The target is a MoaD/ThiS family protein from Gammaproteobacteria.

Target sequence: MTTVTVRIPSPLRSHADGQAELTVSGATVGEILVELARRYPALGQRLLTPEGAVRPYVNLFVGERNLNALAGLDTPLQGGEVISVLPAVAGGQRGKGIRRA

Starting nanobody, numbered sequentially along its chain: QVQLVESGGGLVQPGGSLRLSCAASRSISDAVIVGWYRQAPGKERESVASHLYGRLEMYADSVKGRFTISRDNAKNTVYLQMNSLKPEDTAVYYCTTRYPGESRLSWGQGTQVTVSS

Co-folded model of the target and the binder:
């Protein structure tokens, strides 16, 4: 069972019962985010689109590395990682492979 | 490269039901996203239902409680059960998948659903 810690920024903590950190199980970043959305639907709405993509105003880090520099939601986890949810700065860019309707 | 073929569309009266099927040429148990989109005339394509990472079903607000996504891994088939259909549900419905490592969704060619008296 692969577990990680997810750090929740202050503006989103009301959607996670006021918690700053959550312990979540999953083998990839995508699994972690959908498990958060399952437990905390209002938090999930702030993090994910209905299609399962990360909202553009959210940055995710695995440790010190931005998710966009990794394998995105398919990034594998080994256990014990810290995933940080941070607001994206105005004008932030996303990497290749992001689909648009 | 996965091929997706939708079926089960048609003409139905308001309040009726339809079940859409999507046959996949590749094992859907390996997909991280399976889903349904729709596009009505003159409108942008929109997500209708998704099954994400084997853990979460998500639905558009307009279809919650009326539509259910499901799948049969043994048959490599994704379903959309559509109940209490309304004229606003009239659209071409597309099956979608994404497998690990893919950067974008794969799409079927679509099946027409028409809800009219």
């Amino acid at each position: 069972m692969t577990t990680v810690t997810v750090r929740i920024p202050s503006p989103l903590r009301s959607h996670a019962d006021g918690q700053a950190e959550l312990t979540v199980s999953g083998a990839t970043v995508g699994e972690i985010l959908v498990e958060l959305a399952r437990r905390y639907p209002a938090l999930g709405q702030r993090l994910l689109t209905p299609e399962g993509a990360v909202r553009p105003y959210v940055n995710l880090f695995v440790g010190e590395r931005n998710l966009n520099a990794l394998a995105g939601l398919d990034t594998p986890l080994q256990g014990g990682e810290v995933i940080s949810v941070l607001p994206a700065v105005a004008g932030g860019q996303r990497g290749k492979g992001i689909r648009r309707a | 490269q996965v091929q997706l073929v939708e079926s089960g569309g048609g003409l139905v009266q308001p309040g009726g039901s339809l079940r859409l099927s999507c046959a996949a040429s590749r094992s859907i148990s390996d997909a991280v996203i399976v889903g349904w989109y729709r596009q009505a005339p003159g409108k942008e394509r929109e997500s209708v239902a998704s099954h994400l990472y084997g853990r979460l079903e998500m639905y558009a607000d307009s279809v919650k409680g009326r539509f259910t996504i499901s799948r049969d891994n043994a048959k490599n088939t994704v379903y959309l059960q559509m109940n209490s259909l309304k004229p606003e549900d009239t659209a071409v419905y597309y099956c979608t998948t994404r497998y690990p490592g893919e950067s974008r969704l794969s799409w079927g060619q679509g099946t027409q659903v028409t809800v009219s008296s």

All structures and binding effects described here are computed predictions, not laboratory measurements.

## Variant 1: positions 56 and 101

The binder takes L56→S in CDR2 and G101→S in CDR3. L56 rests against target helix residues V34 and R38, while the G101 backbone hydrogen-bonds to target D74.

This variant is predicted to bind far worse than the starting design, which remains the current lead. No reliable binding arrangement emerges. Lost nonpolar packing is plausible, but either substitution could be responsible.

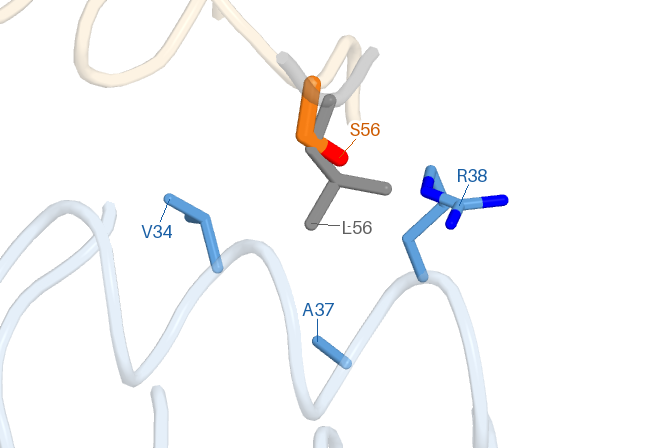
L56→S beside target V34, A37 and R38, with the old side chain gray, the new one orange and target residues blue. Dashes in these pictures mark polar contacts in a single prediction; the text follows the consensus of the predictions, so the two can differ.

## Variant 2: position 50

S50→Y replaces a CDR2 serine that hydrogen-bonds to the backbone of target loop residue P50.

The substitution is expected to reduce affinity and is dropped. Tyrosine bonds to the target backbone at P50 and E51 and lies against E51, while binder Y53 gains a hydrogen bond to target D74. Binder Y37, however, loses its E51 contact, which may outweigh these gains.

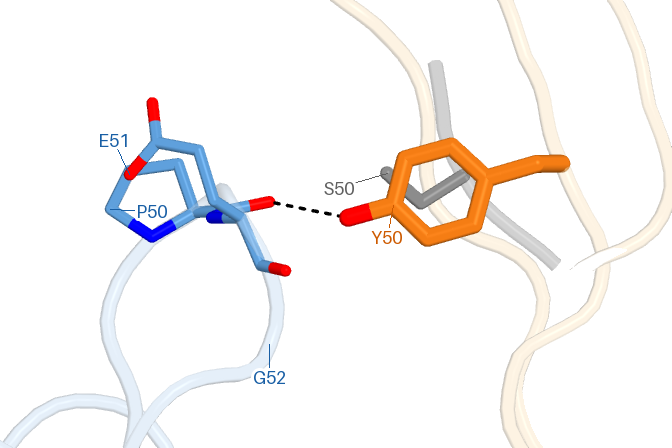
S50→Y with target P50, E51 and G52.

## Variant 3: position 100

P100→M changes a CDR3 proline that only grazes target D74.

Predicted to bind better, this variant becomes the current lead. Methionine packs against D74, binder Y53 hydrogen-bonds to it too, and binder M58 reaches target T49. A longer, flexible side chain probably fills space that proline leaves open.

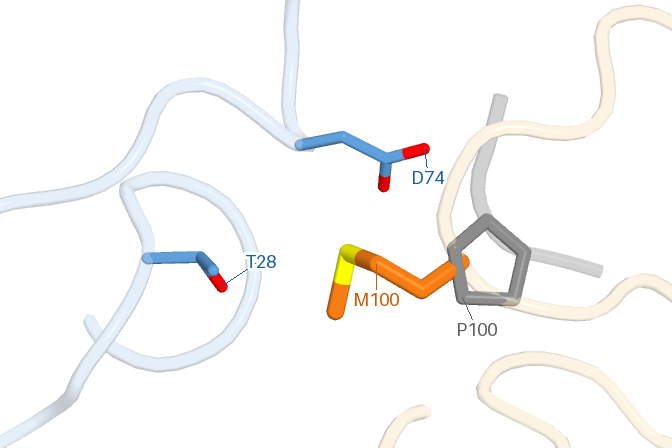
P100→M with target T28 and D74.

## Variant 4: positions 54 and 102

G54→D alters a CDR2 residue with no consistent target contact, and E102→Q a CDR3 residue that brushes target D74.

Expected affinity is essentially unchanged, and neither is kept. Both positions remain peripheral. Hydrogen bonds from binder Y53 to target D74 and from binder R55 to the target S25 backbone disappear, suggesting that they contribute little.

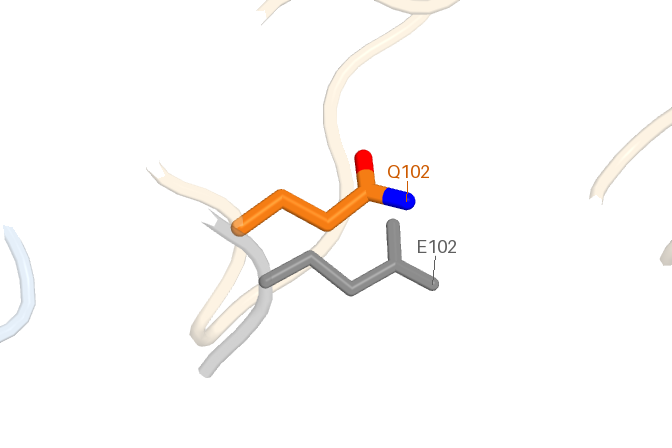
E102→Q, with no target residue close enough to draw.

## Variant 5: positions 34 and 50

The binder's own V34, in CDR1, has no steady target contact, while its S50 bonds to the target P50 backbone. The substitutions are V34→L and S50→Y.

Together they are expected to enhance affinity, and both are carried forward. Y50 lies against target E51 and hydrogen-bonds to the backbone of P50, E51 and G52. Binder Y53 gains target L73, although binder S47 and M58 lose their packing with target E51 and T49, respectively. L34 stays off the interface. Given variant 2, tyrosine's value may depend on L34, M100 or both.

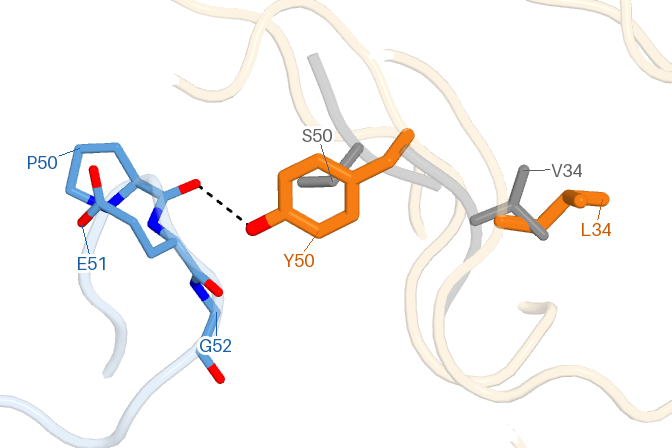
S50→Y and V34→L with target P50, E51 and G52.

## Variant 6: position 30

D30→G removes a CDR1 side chain that makes no lasting target contact.

The variant is predicted to bind about as well, and the current lead stands. Glycine does not engage the target either, which likely explains the indifference.

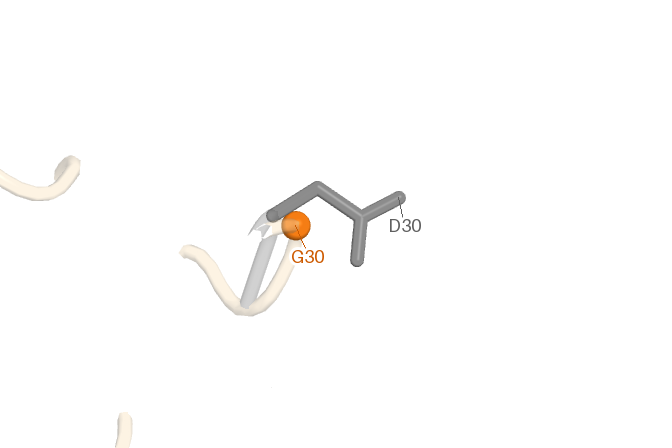
D30→G, with no target residue near enough to show.

## Variant 7: positions 53 and 100

Y53→N in CDR2 accompanies M100→R. Y53 covers target G30, E31, V34 and L73 and hydrogen-bonds to D74; M100 touches target T28 and D74.

The pair is expected to reduce affinity sharply and is discarded. No convincing complex is modelled. Asparagine may be too small to replace the aromatic ring, though arginine could also be at fault.

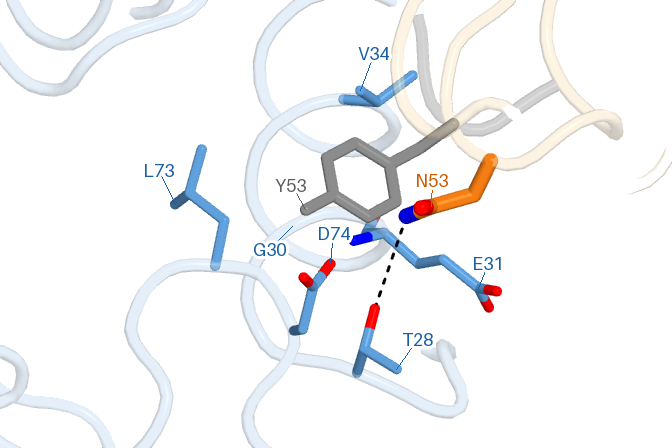
Y53→N with target residues including G30, E31, V34, L73 and D74.

## Variant 8: position 55

R55→K exchanges one positive CDR2 residue for another. The arginine forms salt bridges with target E31 and E35, bonds to the S25 backbone and leans on target V34.

The lysine variant is predicted to bind worse, so R55 stays. Only the V34 contact survives. Charge alone seems insufficient: arginine's broad guanidinium group can probably span the glutamates where lysine's amine cannot.

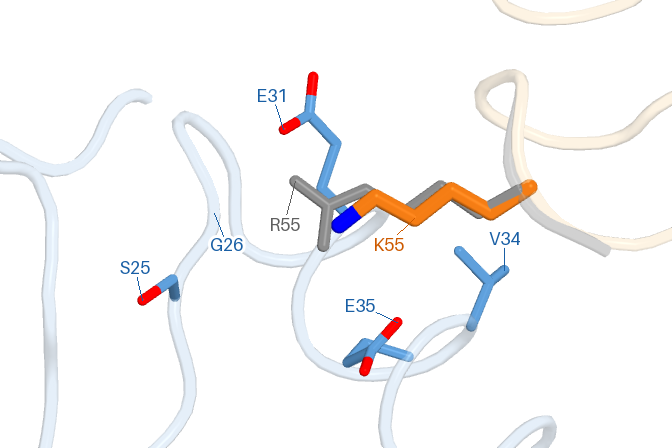
R55→K with target S25, G26, E31, V34 and E35.

## Variant 9: position 98

R98→N replaces the CDR3 arginine that forms a salt bridge with target D74.

A large reduction in affinity is expected, and R98 is retained. The binder cannot be placed reliably. Asparagine is short and neutral, so this single substitution suggests that the salt bridge is an anchor.

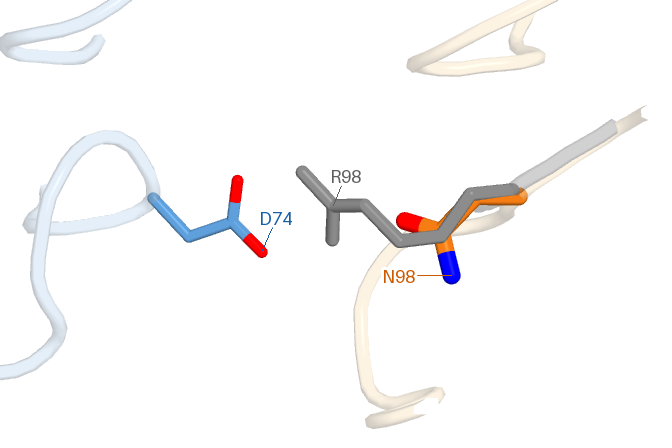
R98→N overlaid on the earlier design's pose, with target D74.

## Variant 10: positions 33 and 104

I33→A in CDR1 and R104→E in CDR3 change residues that lack steady target contacts.

This combination is predicted to bind better and becomes the current lead. A33 just brushes target E51, and E104 remains uninvolved. In the binder framework, Y37 now packs against E51 and hydrogen-bonds to it, and S47 meets target P50; binder Y50 loses its hydrogen bonds to the target backbone. The smaller alanine may let the target loop settle toward the framework, but neither substitution is tested alone.

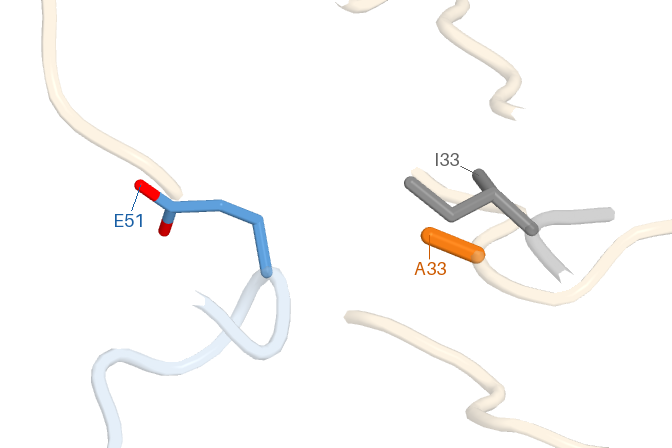
I33→A with target E51.

## Variant 11: position 52

L52→P changes a CDR2 leucine nestled among target V34, E51 and G52.

Proline is expected to reduce affinity greatly and is not adopted. There is no dependable pose to inspect. Proline offers less nonpolar reach and restricts the backbone, so it may distort CDR2.

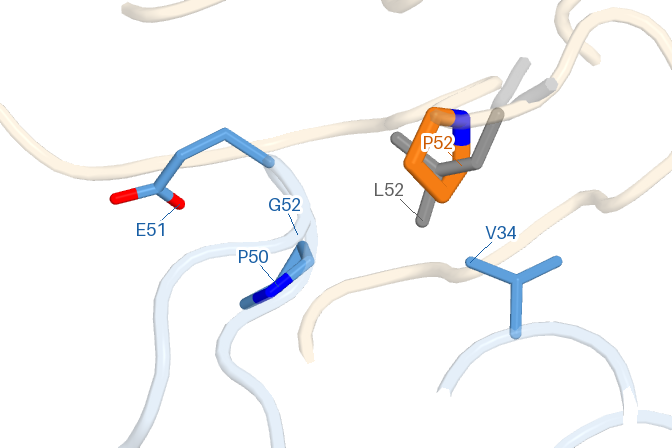
L52→P overlaid on the earlier design's pose, with target V34, P50, E51 and G52.

## Variant 12: positions 52 and 56

L52→Y comes with L56→R. These binder leucines share target V34; L52 also touches E51 and G52, and L56 touches A37 and R38.

The variant is predicted to bind far worse, so both leucines stay. Its placement is uncertain. Tyrosine may crowd the site, or arginine may be repelled by target R38.

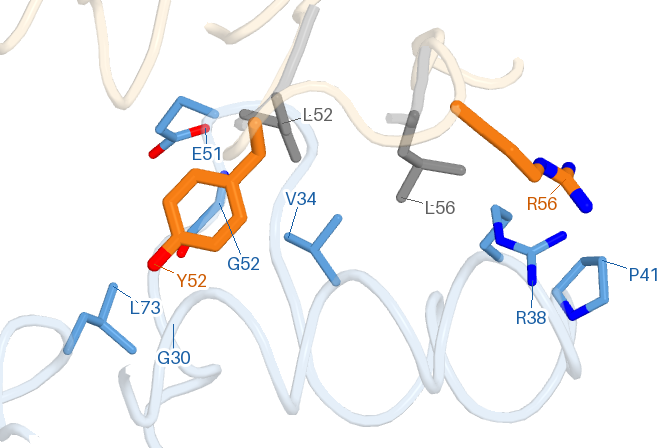
L52→Y and L56→R overlaid on the earlier design's pose, with target residues including V34, R38, E51 and G52.

## Variant 13: position 30

D30→G returns, now in a binder carrying A33 and E104. The aspartate still has no regular target partner.

Predicted binding is again about the same, and D30 remains. Glycine gains no contact, consistent with a position outside the interface.

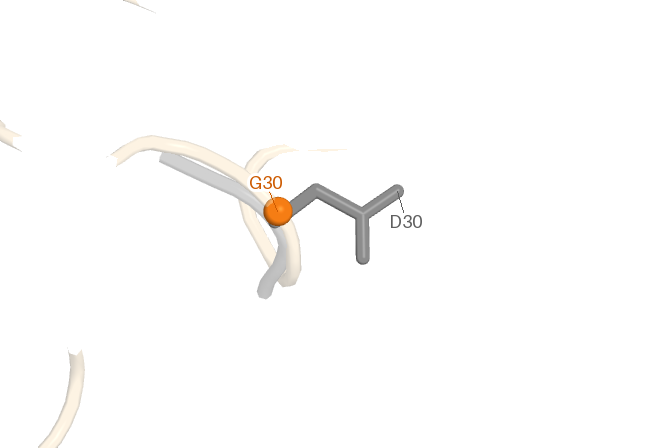
D30→G, with no target residue within drawing range.

## Variant 14: positions 50 and 100

Y50→S and M100→P restore the binder's starting residues. Y50 currently lies against target P50 and E51, and M100 against target D74.

The reversal is expected to reduce affinity substantially and is set aside. Serine bonds to the P50 backbone, proline scarcely reaches D74, and binder S47 loses a hydrogen bond to E51. Packing by the larger side chains probably matters, though their shares cannot be separated.

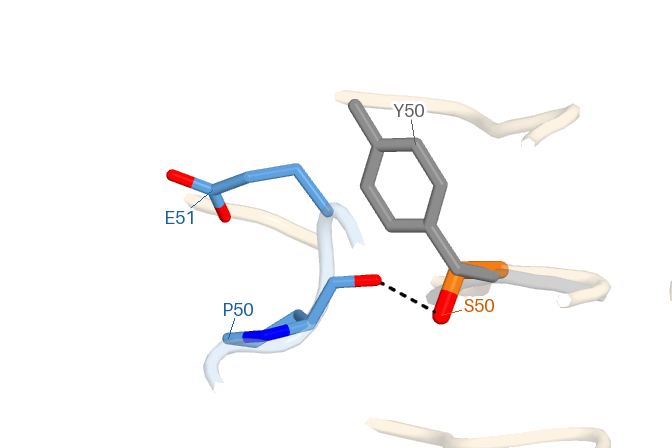
Y50→S with target P50 and E51.

## Variant 15: positions 55 and 98

The binder takes R55→Y and R98→K. R55 pairs with target E31 and E35 and touches target V34, while R98 pairs with target D74.

This variant is predicted to bind much worse, and the arginines are kept. No trustworthy complex results. Tyrosine cannot form salt bridges, and lysine may lack the reach for D74; either could contribute.

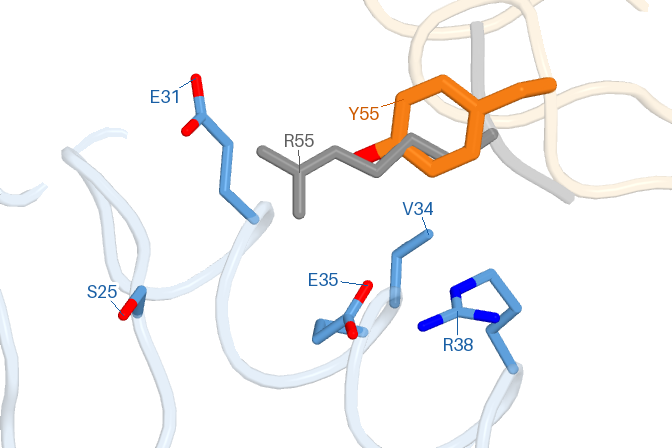
R55→Y overlaid on the earlier design's pose, with target residues including E31, V34 and E35.

## Variant 16: position 53

Y53→P replaces the binder ring lying across target G30, E31 and V34.

The substitution is expected to reduce affinity severely, leaving the current lead in place. The binder finds no well-defined position, perhaps through lost aromatic packing, a strained CDR2 backbone or both.

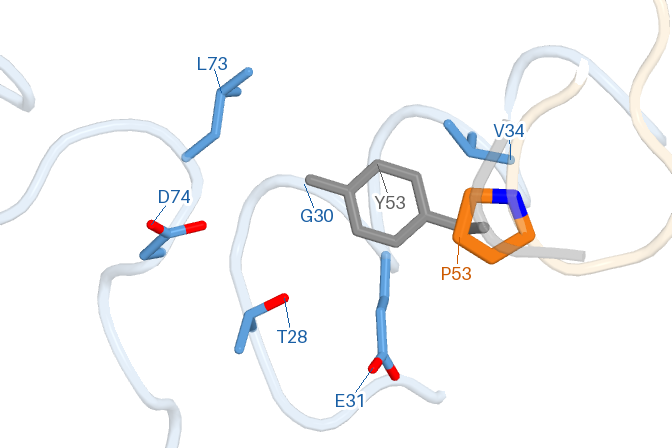
Y53→P overlaid on the earlier design's pose, with target residues including G30, E31 and V34.

## What the target wants

The best design overall is variant 10, predicted to bind far better than the start, with a confidently modelled interface. It carries I33→A, V34→L, S50→Y, P100→M and R104→E.

Final sequence: QVQLVESGGGLVQPGGSLRLSCAASRSISDAVALGWYRQAPGKERESVAYHLYGRLEMYADSVKGRFTISRDNAKNTVYLQMNSLKPEDTAVYYCTTRYMGESELSWGQGTQVTVSS

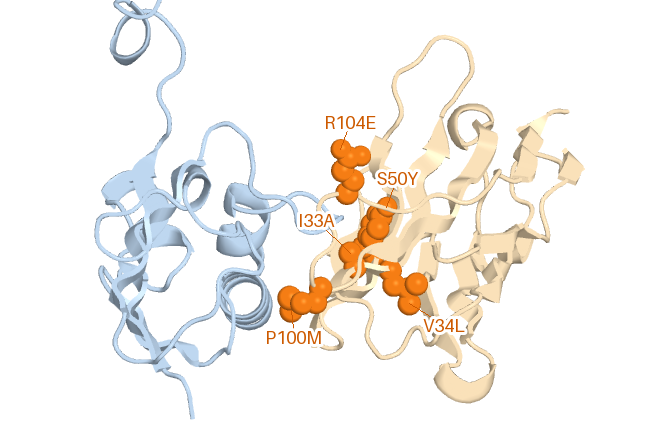
The final complex, with the target pale blue, the binder pale orange and side chains that differ from the start as orange spheres.

The predictions favor arginines facing the target's acidic side chains: binder R55 for E31 and E35, and binder R98 for D74. Binder M100 and the G101 backbone also engage D74.

Around target V34, they favor nonpolar and aromatic surfaces from binder L52, Y53 and L56. The target loop around P50 and E51 suits packing from binder Y50 and M58, with hydrogen bonds from the hydroxyl-bearing framework residues Y37 and S47. Y50 is favored only alongside other substitutions.

The predictions argue against lysine at binder position 55, asparagine at 98, and proline at 52, 53 or 100. Less certainly, since the evidence comes from paired substitutions, they also disfavor polar replacements for L56.